The target is the DUF86 domain-containing protein from Actinomycetota, and the binder is a nanobody. No binding was measured for this account: every structure, contact and effect described below is a computed prediction. Residues are numbered sequentially along each chain as shown, not by an antibody numbering scheme.

Target sequence: MVDTDRVRRLLVMLERYRDLLAEDAPDPFRRRHLVQTAAQICIDLANHVIAADGHRTPRDYGDAFRVLAEVGVLDDGLAGRMIALAGARNLIVHLYAEVDDELLARSIRDGGLDDLGAFAARIAALAA

Starting nanobody, the first baseline: EVQLVESGGGLVQAGGSLRLSCVASGITSPLFIMAWYRQPPGNERDWVATIVGSSIAYADSVKGRFTVSRDNAKNTLYLQMNSLEPEDTATYYCWDLDNKIWGQGTLVTVSS

Here is the predicted structure of the unmutated complex.
Amino acid sequence: MVDTDRVRRLLVMLERYRDLLAEDAPDPFRRRHLVQTAAQICIDLANHVIAADGHRTPRDYGDAFRVLAEVGVLDDGLAGRMIALAGARNLIVHLYAEVDDELLARSIRDGGLDDLGAFAARIAALAA
Amino acid sequence: EVQLVESGGGLVQAGGSLRLSCVASGITSPLFIMAWYRQPPGNERDWVATIVGSSIAYADSVKGRFTVSRDNAKNTLYLQMNSLEPEDTATYYCWDLDNKIWGQGTLVTVSS
């Protein structure tokens, strides 16, 4: 069973990062940090649900979202977009000179915030 | 202490609409994570919709027919139910993650 207090704390933090990403943020390095942290929170939530419910062990961060789709927590569309988020987080962490800041900004503006919110709402439903 | 009170349930014919309210009392700040669940007669409690901040997710069975909204000034969560079907018959419950409490429920009966 999921740890309700941990899920709540991570969801509160995720919403704060969503709010910060929604503000006018002209500094691309701040945006990278906000995206990296929001992605890590999503990965941590996914791994927690997977472990708590005894699902298949993910092979990497993106695979955590595939597992959630396999068990019906996420639809395939949202899972695919969350896998892309894990990829962006890996790029920021490991290949920072290759990050395309304009693409990152567009991705957030053009649905990325909604994807984070949809993920949060699906995870919150499991904590009841 | 925090309490949730649902209202707005009743008998409605198929195709009709109802608006449920969940009023929170005893809170000192706006509630962050809330949800609607329903329990059909003789069945387990099923998830309907969840709101986290401004983000909302719906169960597939109600998507497009039900709409969640929140009025923070009134500490009230709403569920607008349109195009109701007999399968929507259930006791509807409001839930608050922050305080880990349920409301008492409000019965919705959809007749054909």
């Amino acid at each position: 069973m999921v740890d309700t207090d941990r899920v709540r704390r991570l969801l509160v933090m995720l919403e704060r990062y969503r709010d910060l990403l929604a503000e006018d943020a002209p500094d691309p390095f701040r945006r990278r940090h906000l995206v990296q942290t929001a992605a890590q929170i999503c990965i941590d939530l996914a791994n927690h649900v997977i472990a708590a419910d005894g699902h298949r062990t993910p092979r990497d961060y993106g695979d955590a979202f595939r597992v959630l789709a396999e068990v019906g927590v996420l639809d395939d569309g949202l899972a695919g977009r969350m896998i892309a988020l894990a990829g962006a987080r890996n790029l920021i962490v490991h290949l920072y000179a290759e990050v395309d800041d304009e693409l990152l900004a567009r991705s957030i503006r053009d649905g990325g915030l909604d994807d984070l919110g949809a993920f949060a709402a699906r995870i919150a439903a499991l904590a009841a | 202490e925090v309490q949730l009170v649902e209202s707005g349930g009743g008998l409605v014919q198929a195709g009709g609409s109802l608006r449920l309210s969940c009023v929170a009392s005893g809170i000192t700040s706006p509630l962050f994570i809330m949800a609607w669940y329903r329990q059909p007669p003789g069945n387990e409690r099923d998830w309907v919709a969840t709101i986290v901040g401004s983000s909302i997710a719906y169960a597939d069975s109600v998507k497009g027919r039900f709409t969640v909204s929140r009025d923070n000034a009134k500490n009230t969560l709403y569920l607008q139910m349109n195009s109701l079907e007999p399968e929507d018959t259930a006791t509807y419950y409001c839930w608050d993650l922050d305080n880990k409490i349920w409301g008492q429920g409000t019965l919705v009966t959809v007749s054909s």

## Step 1: positions 32 and 52

Two mutations were made together: phenylalanine 32 to leucine and valine 52 to tyrosine. The pair brought a large predicted loss, so the baseline was kept. In the baseline, the binder's Phe32, in CDR1, lay against Val12 and Glu15 of a target helix, while Val52, in CDR2, rested on the target's Ala120 and Ala121. With both changed, the model no longer settled on a dependable arrangement, so there are no new contacts to compare. One mutation removed an aromatic ring and the other put a bulky one beside small alanines. Either could have done the harm, and the pair cannot say which.

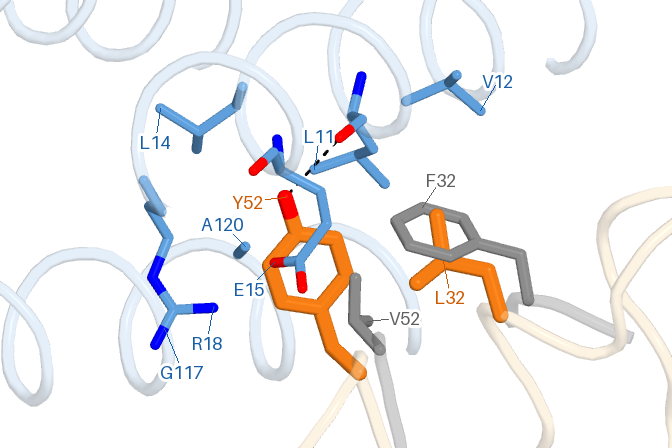
Close-up of valine 52 to tyrosine and phenylalanine 32 to leucine, with the old side chains in gray, the new ones in orange and target residues including Val12, Glu15 and Ala120 in blue. Dashes in these pictures mark polar contacts in a single prediction; some don't hold up in repeat predictions, and the text doesn't count them.

## Step 2: position 33

The mutation was isoleucine 33 to aspartate, again on the starting design. It is expected to reduce affinity greatly, and it was dropped. Ile33 sits in CDR1, where its greasy side chain packed against the target's Leu11. No reliable pose came back for the aspartate version. The likely reason is polarity: a charged carboxylate is a poor partner for leucine and pays a price for being buried next to it.

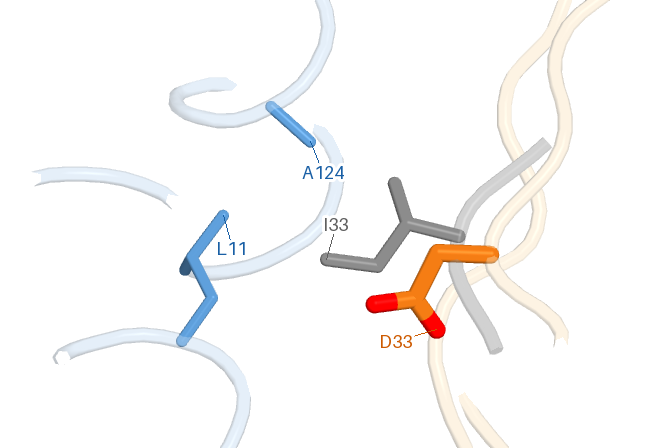
Close-up of isoleucine 33 to aspartate, laid onto the earlier design's pose, with the target's Leu11 and Ala124.

## Step 3: position 55

Here serine 55 became asparagine. The predicted loss was large, and the baseline did not change. Ser55, in CDR2, had hydrogen-bonded to the target's Arg18 and touched Gly117. Asparagine can also form hydrogen bonds, yet the modelled complex lost its definition. Since polarity was kept while size increased, the extra bulk may be what this spot tolerated poorly.

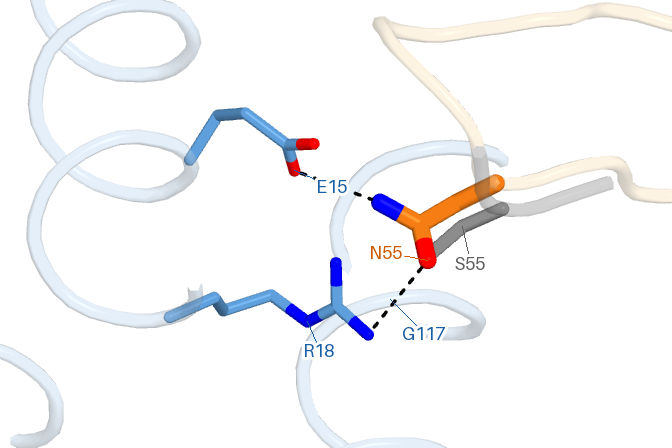
Close-up of serine 55 to asparagine, with the target's Glu15, Arg18 and Gly117.

## Step 4: positions 52 and 58

Valine 52 to methionine was combined with tyrosine 58 to glutamate. Together they are predicted to make the nanobody bind much more weakly, and neither was kept. Val52 had packed on Ala120 and Ala121 of the target; Tyr58, also in CDR2, made only marginal contact with Arg122. A glutamate near an arginine might look attractive on charge alone, but no trustworthy pose emerged to show whether the two would meet. Methionine is longer and more flexible than valine, which may not suit the shallow alanine surface. The two effects cannot be separated here.

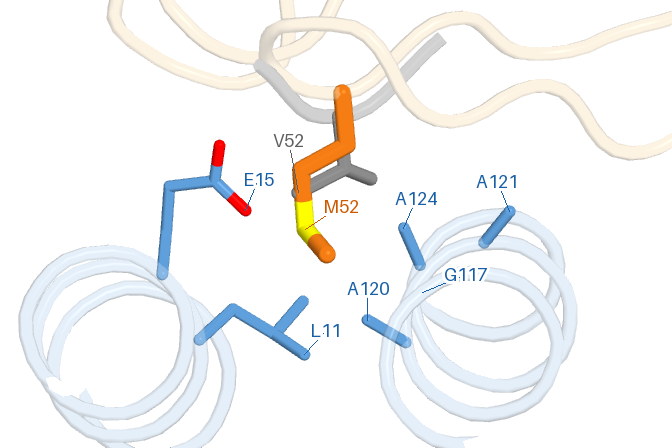
Close-up of valine 52 to methionine, laid onto the earlier design's pose, with target residues including Leu11, Ala120 and Ala121.

## Step 5: position 50

Threonine 50 was changed to serine. This gave a clear predicted gain, and serine 50 was carried forward into a new baseline. The residue lies in CDR2 against the target's Ala121, and it kept that contact after the change. Elsewhere, the binder's Leu97, in CDR3, now also packed on Ala127. Serine is threonine without its methyl group, so a slightly closer fit against the alanine is a plausible reason, though the contact at position 50 itself looks the same.

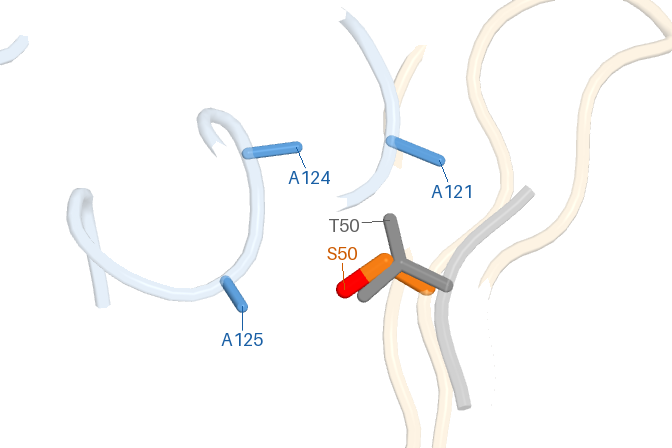
Close-up of threonine 50 to serine, with the target's Ala121, Ala124 and Ala125.

## Step 6: position 33 again

On the serine 50 baseline, isoleucine 33 was changed to phenylalanine. A large loss in affinity is expected, and isoleucine stayed. In this baseline Ile33 packed on both Arg8 and Leu11 of the target. Phenylalanine is just as hydrophobic in character, but the model could not place the complex with any assurance. With aspartate also doing badly here, the site seems to want a greasy side chain of limited size, not simply any greasy one.

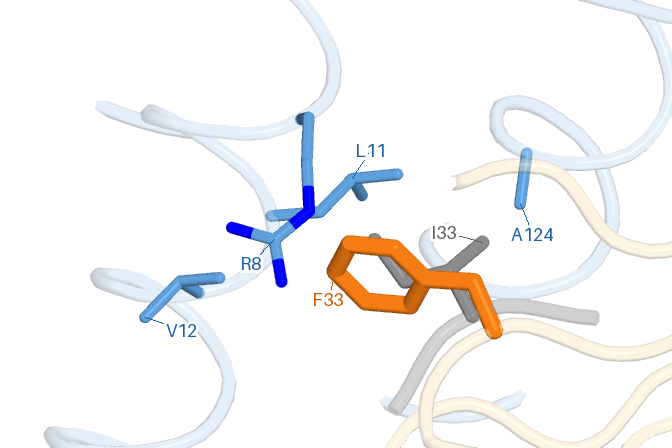
Close-up of isoleucine 33 to phenylalanine, with the target's Arg8, Leu11, Val12 and Ala124.

## Step 7: positions 55 and 97

Serine 55 to aspartate was paired with leucine 97 to phenylalanine. The double mutant is predicted to bind more weakly, by a clear margin, so the baseline held. Asp55 formed a salt bridge with the target's Arg18 but also sat close to Glu15, a like charge. Phe97, in CDR3, kept the contacts leucine had made with Thr4, Arg8 and Ala127 and added Val7. Against these additions, Ile33 lost Leu11, Val52 lost Ala120, and the salt bridge from the binder's Lys100 to the target's Asp5 disappeared. The repulsion near Glu15 may have contributed, but the phenylalanine cannot be cleared of blame.

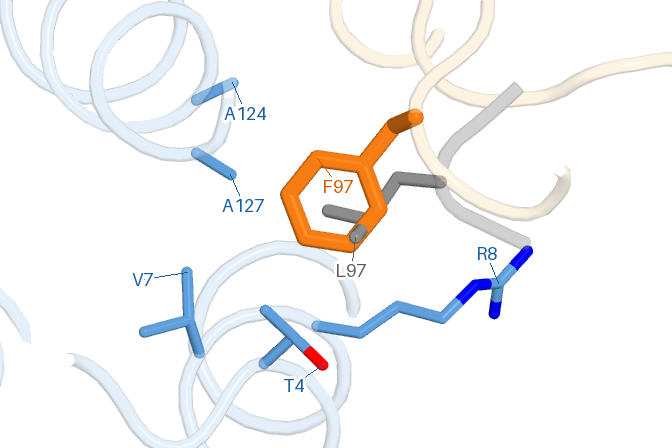
Close-up of leucine 97 to phenylalanine, with the target's Thr4, Val7, Arg8, Ala124 and Ala127.

## Step 8: position 100

Lysine 100 was replaced by arginine, a swap that keeps the positive charge. It is expected to reduce affinity plainly, and lysine was retained. Lys100, in CDR3, formed a salt bridge with the target's Asp5. Arginine kept that salt bridge and also packed on Thr4, so the listed contacts do not explain the loss.

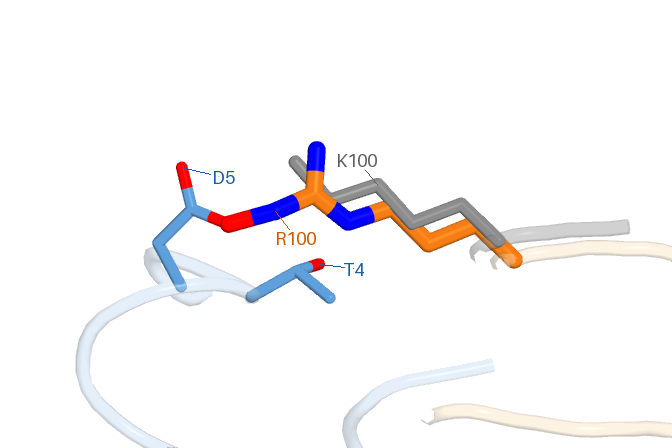
Close-up of lysine 100 to arginine, with the target's Thr4 and Asp5.

## Step 9: position 98

Aspartate 98 became phenylalanine. The model put this far below the baseline, a large predicted loss, and aspartate remained. Asp98, in CDR3, had both packed on the target's Arg8 and formed a salt bridge with it. Phe98 still packed on Arg8 but had no charge to offer, and the binder's Phe32 lost its contact with Glu15. The missing salt bridge is the most likely cause: an arginine next to an uncharged ring has lost its ionic partner.

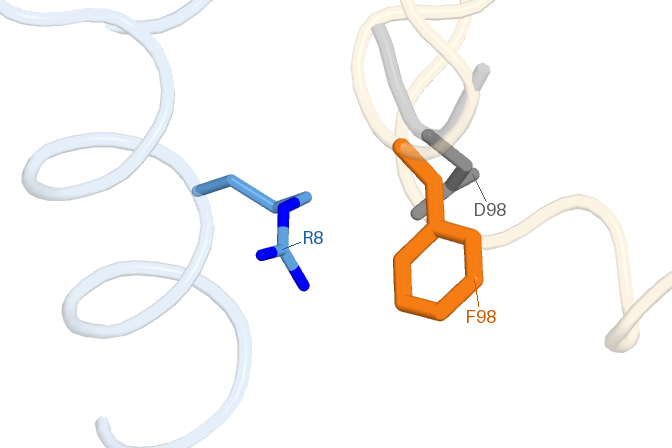
Close-up of aspartate 98 to phenylalanine, with the target's Arg8.

## Step 10: positions 50 and 58

Serine 50 went back to threonine while tyrosine 58 became tryptophan. The pair brought a large predicted loss, and the baseline stood. Ser50 had packed on the target's Ala121, whereas Tyr58 had no steady contact at all. No dependable pose was found for the double mutant. Threonine 50 alone would simply recreate the starting design, which did give a defined interface, so the larger tryptophan probably accounts for much of the damage.

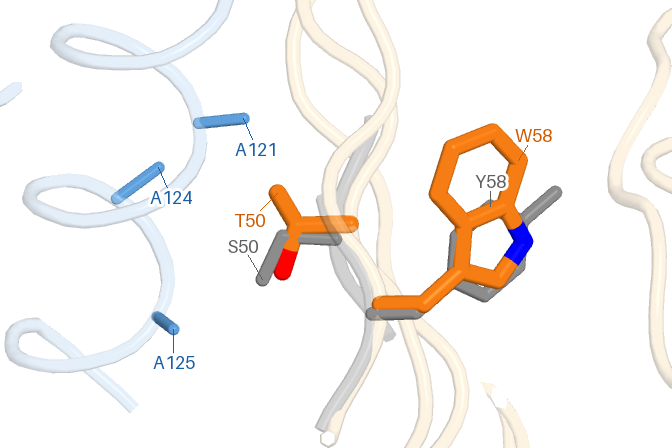
Close-up of serine 50 to threonine and tyrosine 58 to tryptophan, with the target's Ala121, Ala124 and Ala125.

## Step 11: position 50 once more

Serine 50 was changed to isoleucine. Binding is predicted to be clearly weaker, and serine was kept. On contacts alone this is surprising: Ile50 packed on Ala121 as serine had, and reached Ala124 and Ala125 of the target as well. The binder's Phe32 also gained Leu11, and the backbone of Ser54 hydrogen-bonded to Glu15. More contact did not mean a better prediction. Side-chain size offers a consistent reading, since serine was also favored over the intermediate-sized threonine.

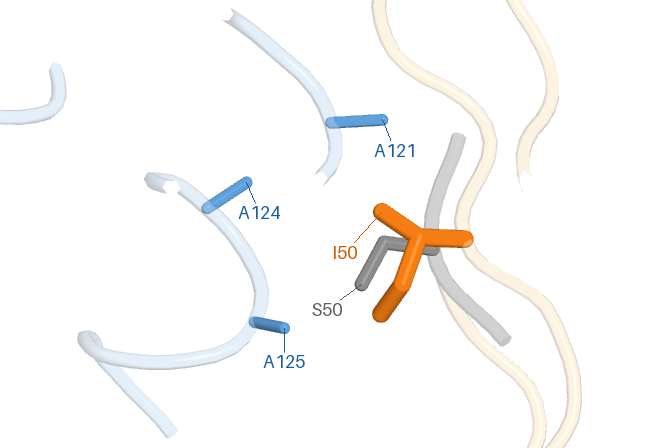
Close-up of serine 50 to isoleucine, with the target's Ala121, Ala124 and Ala125.

## Step 12: position 55, a nonpolar side chain

Serine 55 to valine was tried next. It is expected to reduce affinity greatly, and serine stayed in the baseline. The baseline residue hydrogen-bonded to the target's Arg18 and packed on Gly117. Valine cannot make that hydrogen bond and is bulkier, and the modelled complex lost its clear arrangement. Either property could be at fault.

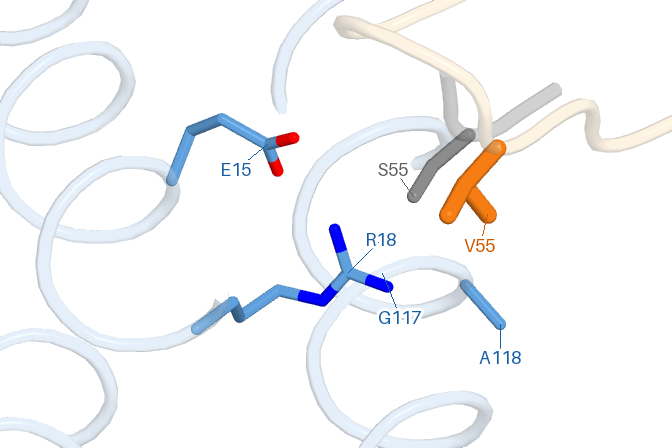
Close-up of serine 55 to valine, with the target's Glu15, Arg18, Gly117 and Ala118.

## Step 13: position 100, without the charge

Lysine 100 was changed to asparagine. The result was a large predicted loss, so lysine was kept again. Its salt bridge with the target's Asp5 depends on a positive charge, which asparagine lacks, and no confident complex was modelled. Loss of that charge is a reasonable explanation, although the arginine result showed that charge alone does not satisfy this position.

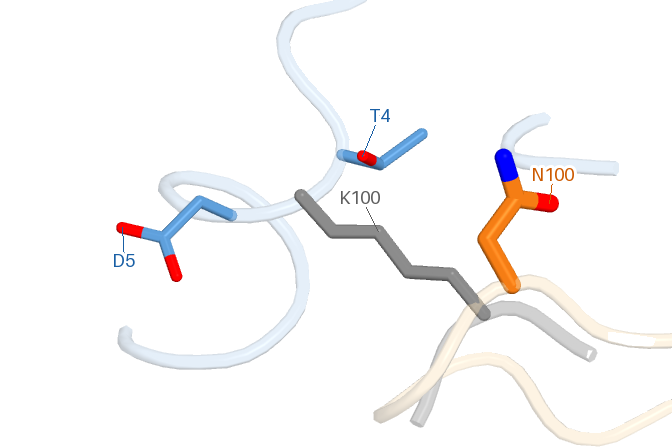
Close-up of lysine 100 to asparagine, with the target's Thr4 and Asp5.

## Step 14: position 95

Tryptophan 95 was exchanged for tyrosine. The mutant is predicted to bind more weakly, a plain but not drastic drop, and tryptophan was retained. Trp95, in CDR3, packed on Ala128 near the end of the target chain, and Tyr95 did the same. The contact survived, so the difference may lie in tyrosine's smaller aromatic surface.

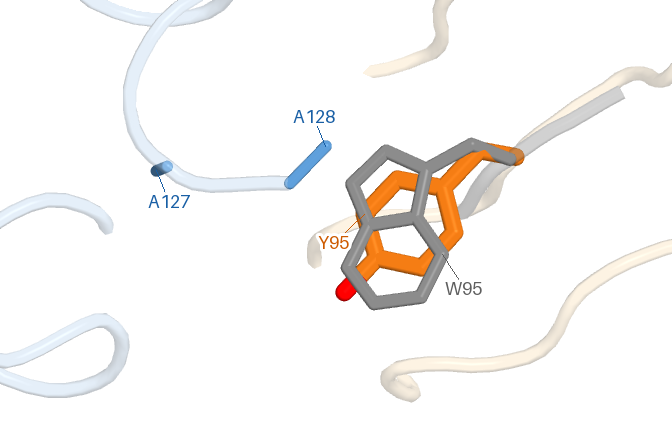
Close-up of tryptophan 95 to tyrosine, with the target's Ala127 and Ala128.

## Step 15: position 55, no side chain

Serine 55 was changed to glycine. This produced a large predicted gain, and glycine 55 joined serine 50 in the new baseline. The change gave up the hydrogen bond from Ser55 to the target's Arg18 and left only marginal contact there. In exchange, the neighboring Ser54 took over: its backbone hydrogen-bonded to Glu15, and its side chain hydrogen-bonded to both Glu15 and Arg18. Glycine's small size and flexibility may have let the loop present Ser54 this way, which also fits the poor showing of the bulkier asparagine and valine.

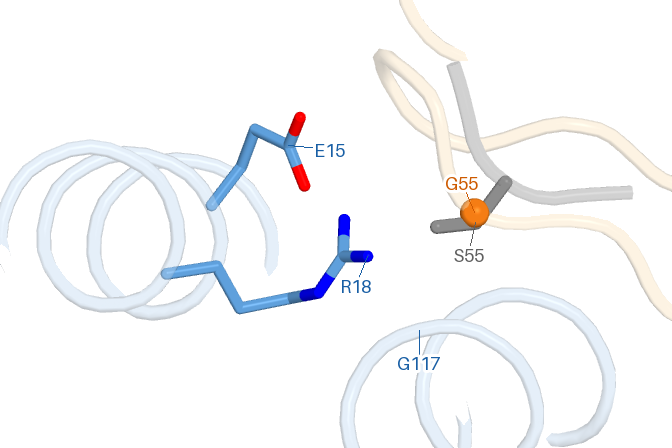
Close-up of serine 55 to glycine, with the target's Glu15, Arg18 and Gly117.

## Step 16: positions 34 and 56

Methionine 34 to serine and isoleucine 56 to threonine were introduced together. The pair is expected to enhance affinity by a clear margin, and both were carried forward. Neither position explains this directly: residue 34, in CDR1, had no steady target contact before or after, and residue 56, in CDR2, stayed at the fringe of Gly117, Ala118 and Ala121. The one recorded shift was that the binder's Asp60 no longer sat close to the like-charged Asp75 of the target. Relief of that repulsion may have helped, but the gain cannot be assigned to either mutation.

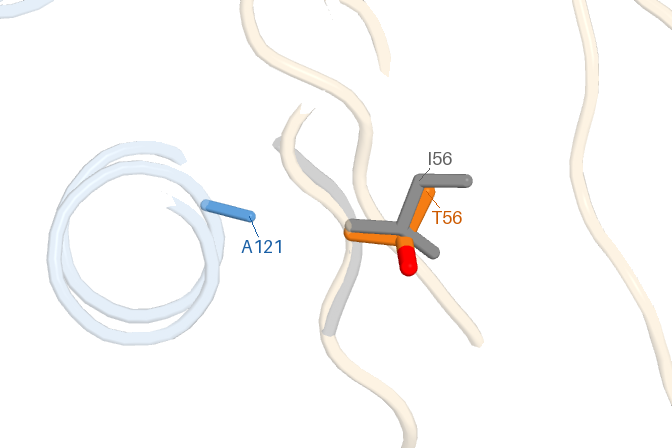
Close-up of isoleucine 56 to threonine, with the target's Ala121.

## Step 17: position 56 again

Threonine 56 was changed to valine, which is similar in shape but lacks the hydroxyl. Predicted affinity was essentially unchanged, so threonine stayed. Both side chains only grazed Gly117, Ala118 and Ala121 of the target. The hydroxyl therefore seems to matter little here.

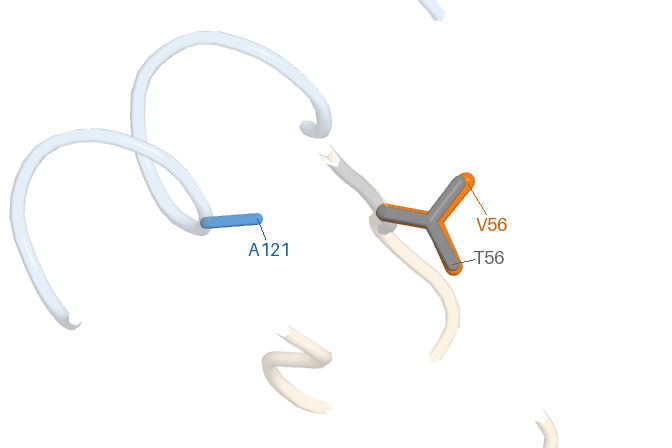
Close-up of threonine 56 to valine, with the target's Ala121.

## The final design

The best design was the baseline from step 16, carrying serine 34, serine 50, glycine 55 and threonine 56. It is predicted to bind far more tightly than the starting nanobody, through a confidently modelled interface.

Final nanobody: EVQLVESGGGLVQAGGSLRLSCVASGITSPLFISAWYRQPPGNERDWVASIVGSGTAYADSVKGRFTVSRDNAKNTLYLQMNSLEPEDTATYYCWDLDNKIWGQGTLVTVSS

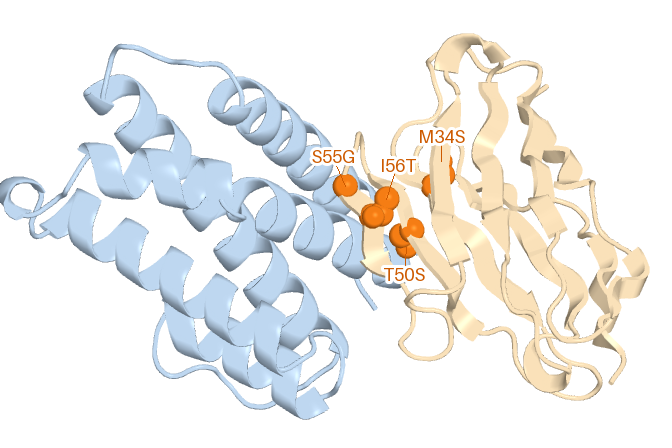
The whole final complex, with the target in pale blue, the binder in pale orange and the side chains that differ from the start as orange spheres.

## What this target wants from a binder

The predictions favor a binder that matches small, greasy helical surfaces while pairing charges at their edges. In CDR1, isoleucine 33 suits Leu11 and Arg8; both a charge and a larger aromatic ring were unfavorable there. Phenylalanine 32 packs on Val12 and Glu15, but its replacement was tested only alongside another mutation.

In CDR2, the alanine-rich surface around Ala121 favors a small residue at position 50, with serine ahead of threonine and isoleucine. Valine 52 also fits this surface, and the larger side chains tried there fared badly, though always in company. Glycine at position 55 is favored over every side chain tried, apparently because it lets serine 54 engage Glu15 and Arg18. Position 56 is tolerant of threonine or valine, and changes to tyrosine 58 look risky, though none was tested alone.

In CDR3, the modelled interface calls for a negative charge at position 98 to meet Arg8, and for lysine at 100 to meet Asp5; even arginine was a step down. A broad tryptophan at 95 is favored against the alanines at the end of the chain. What to avoid is bulk against the alanines, buried charge beside Leu11, and negative charge close to Glu15, the last suggested only by a double mutant. Added contacts alone are a poor guide, as isoleucine 50 showed.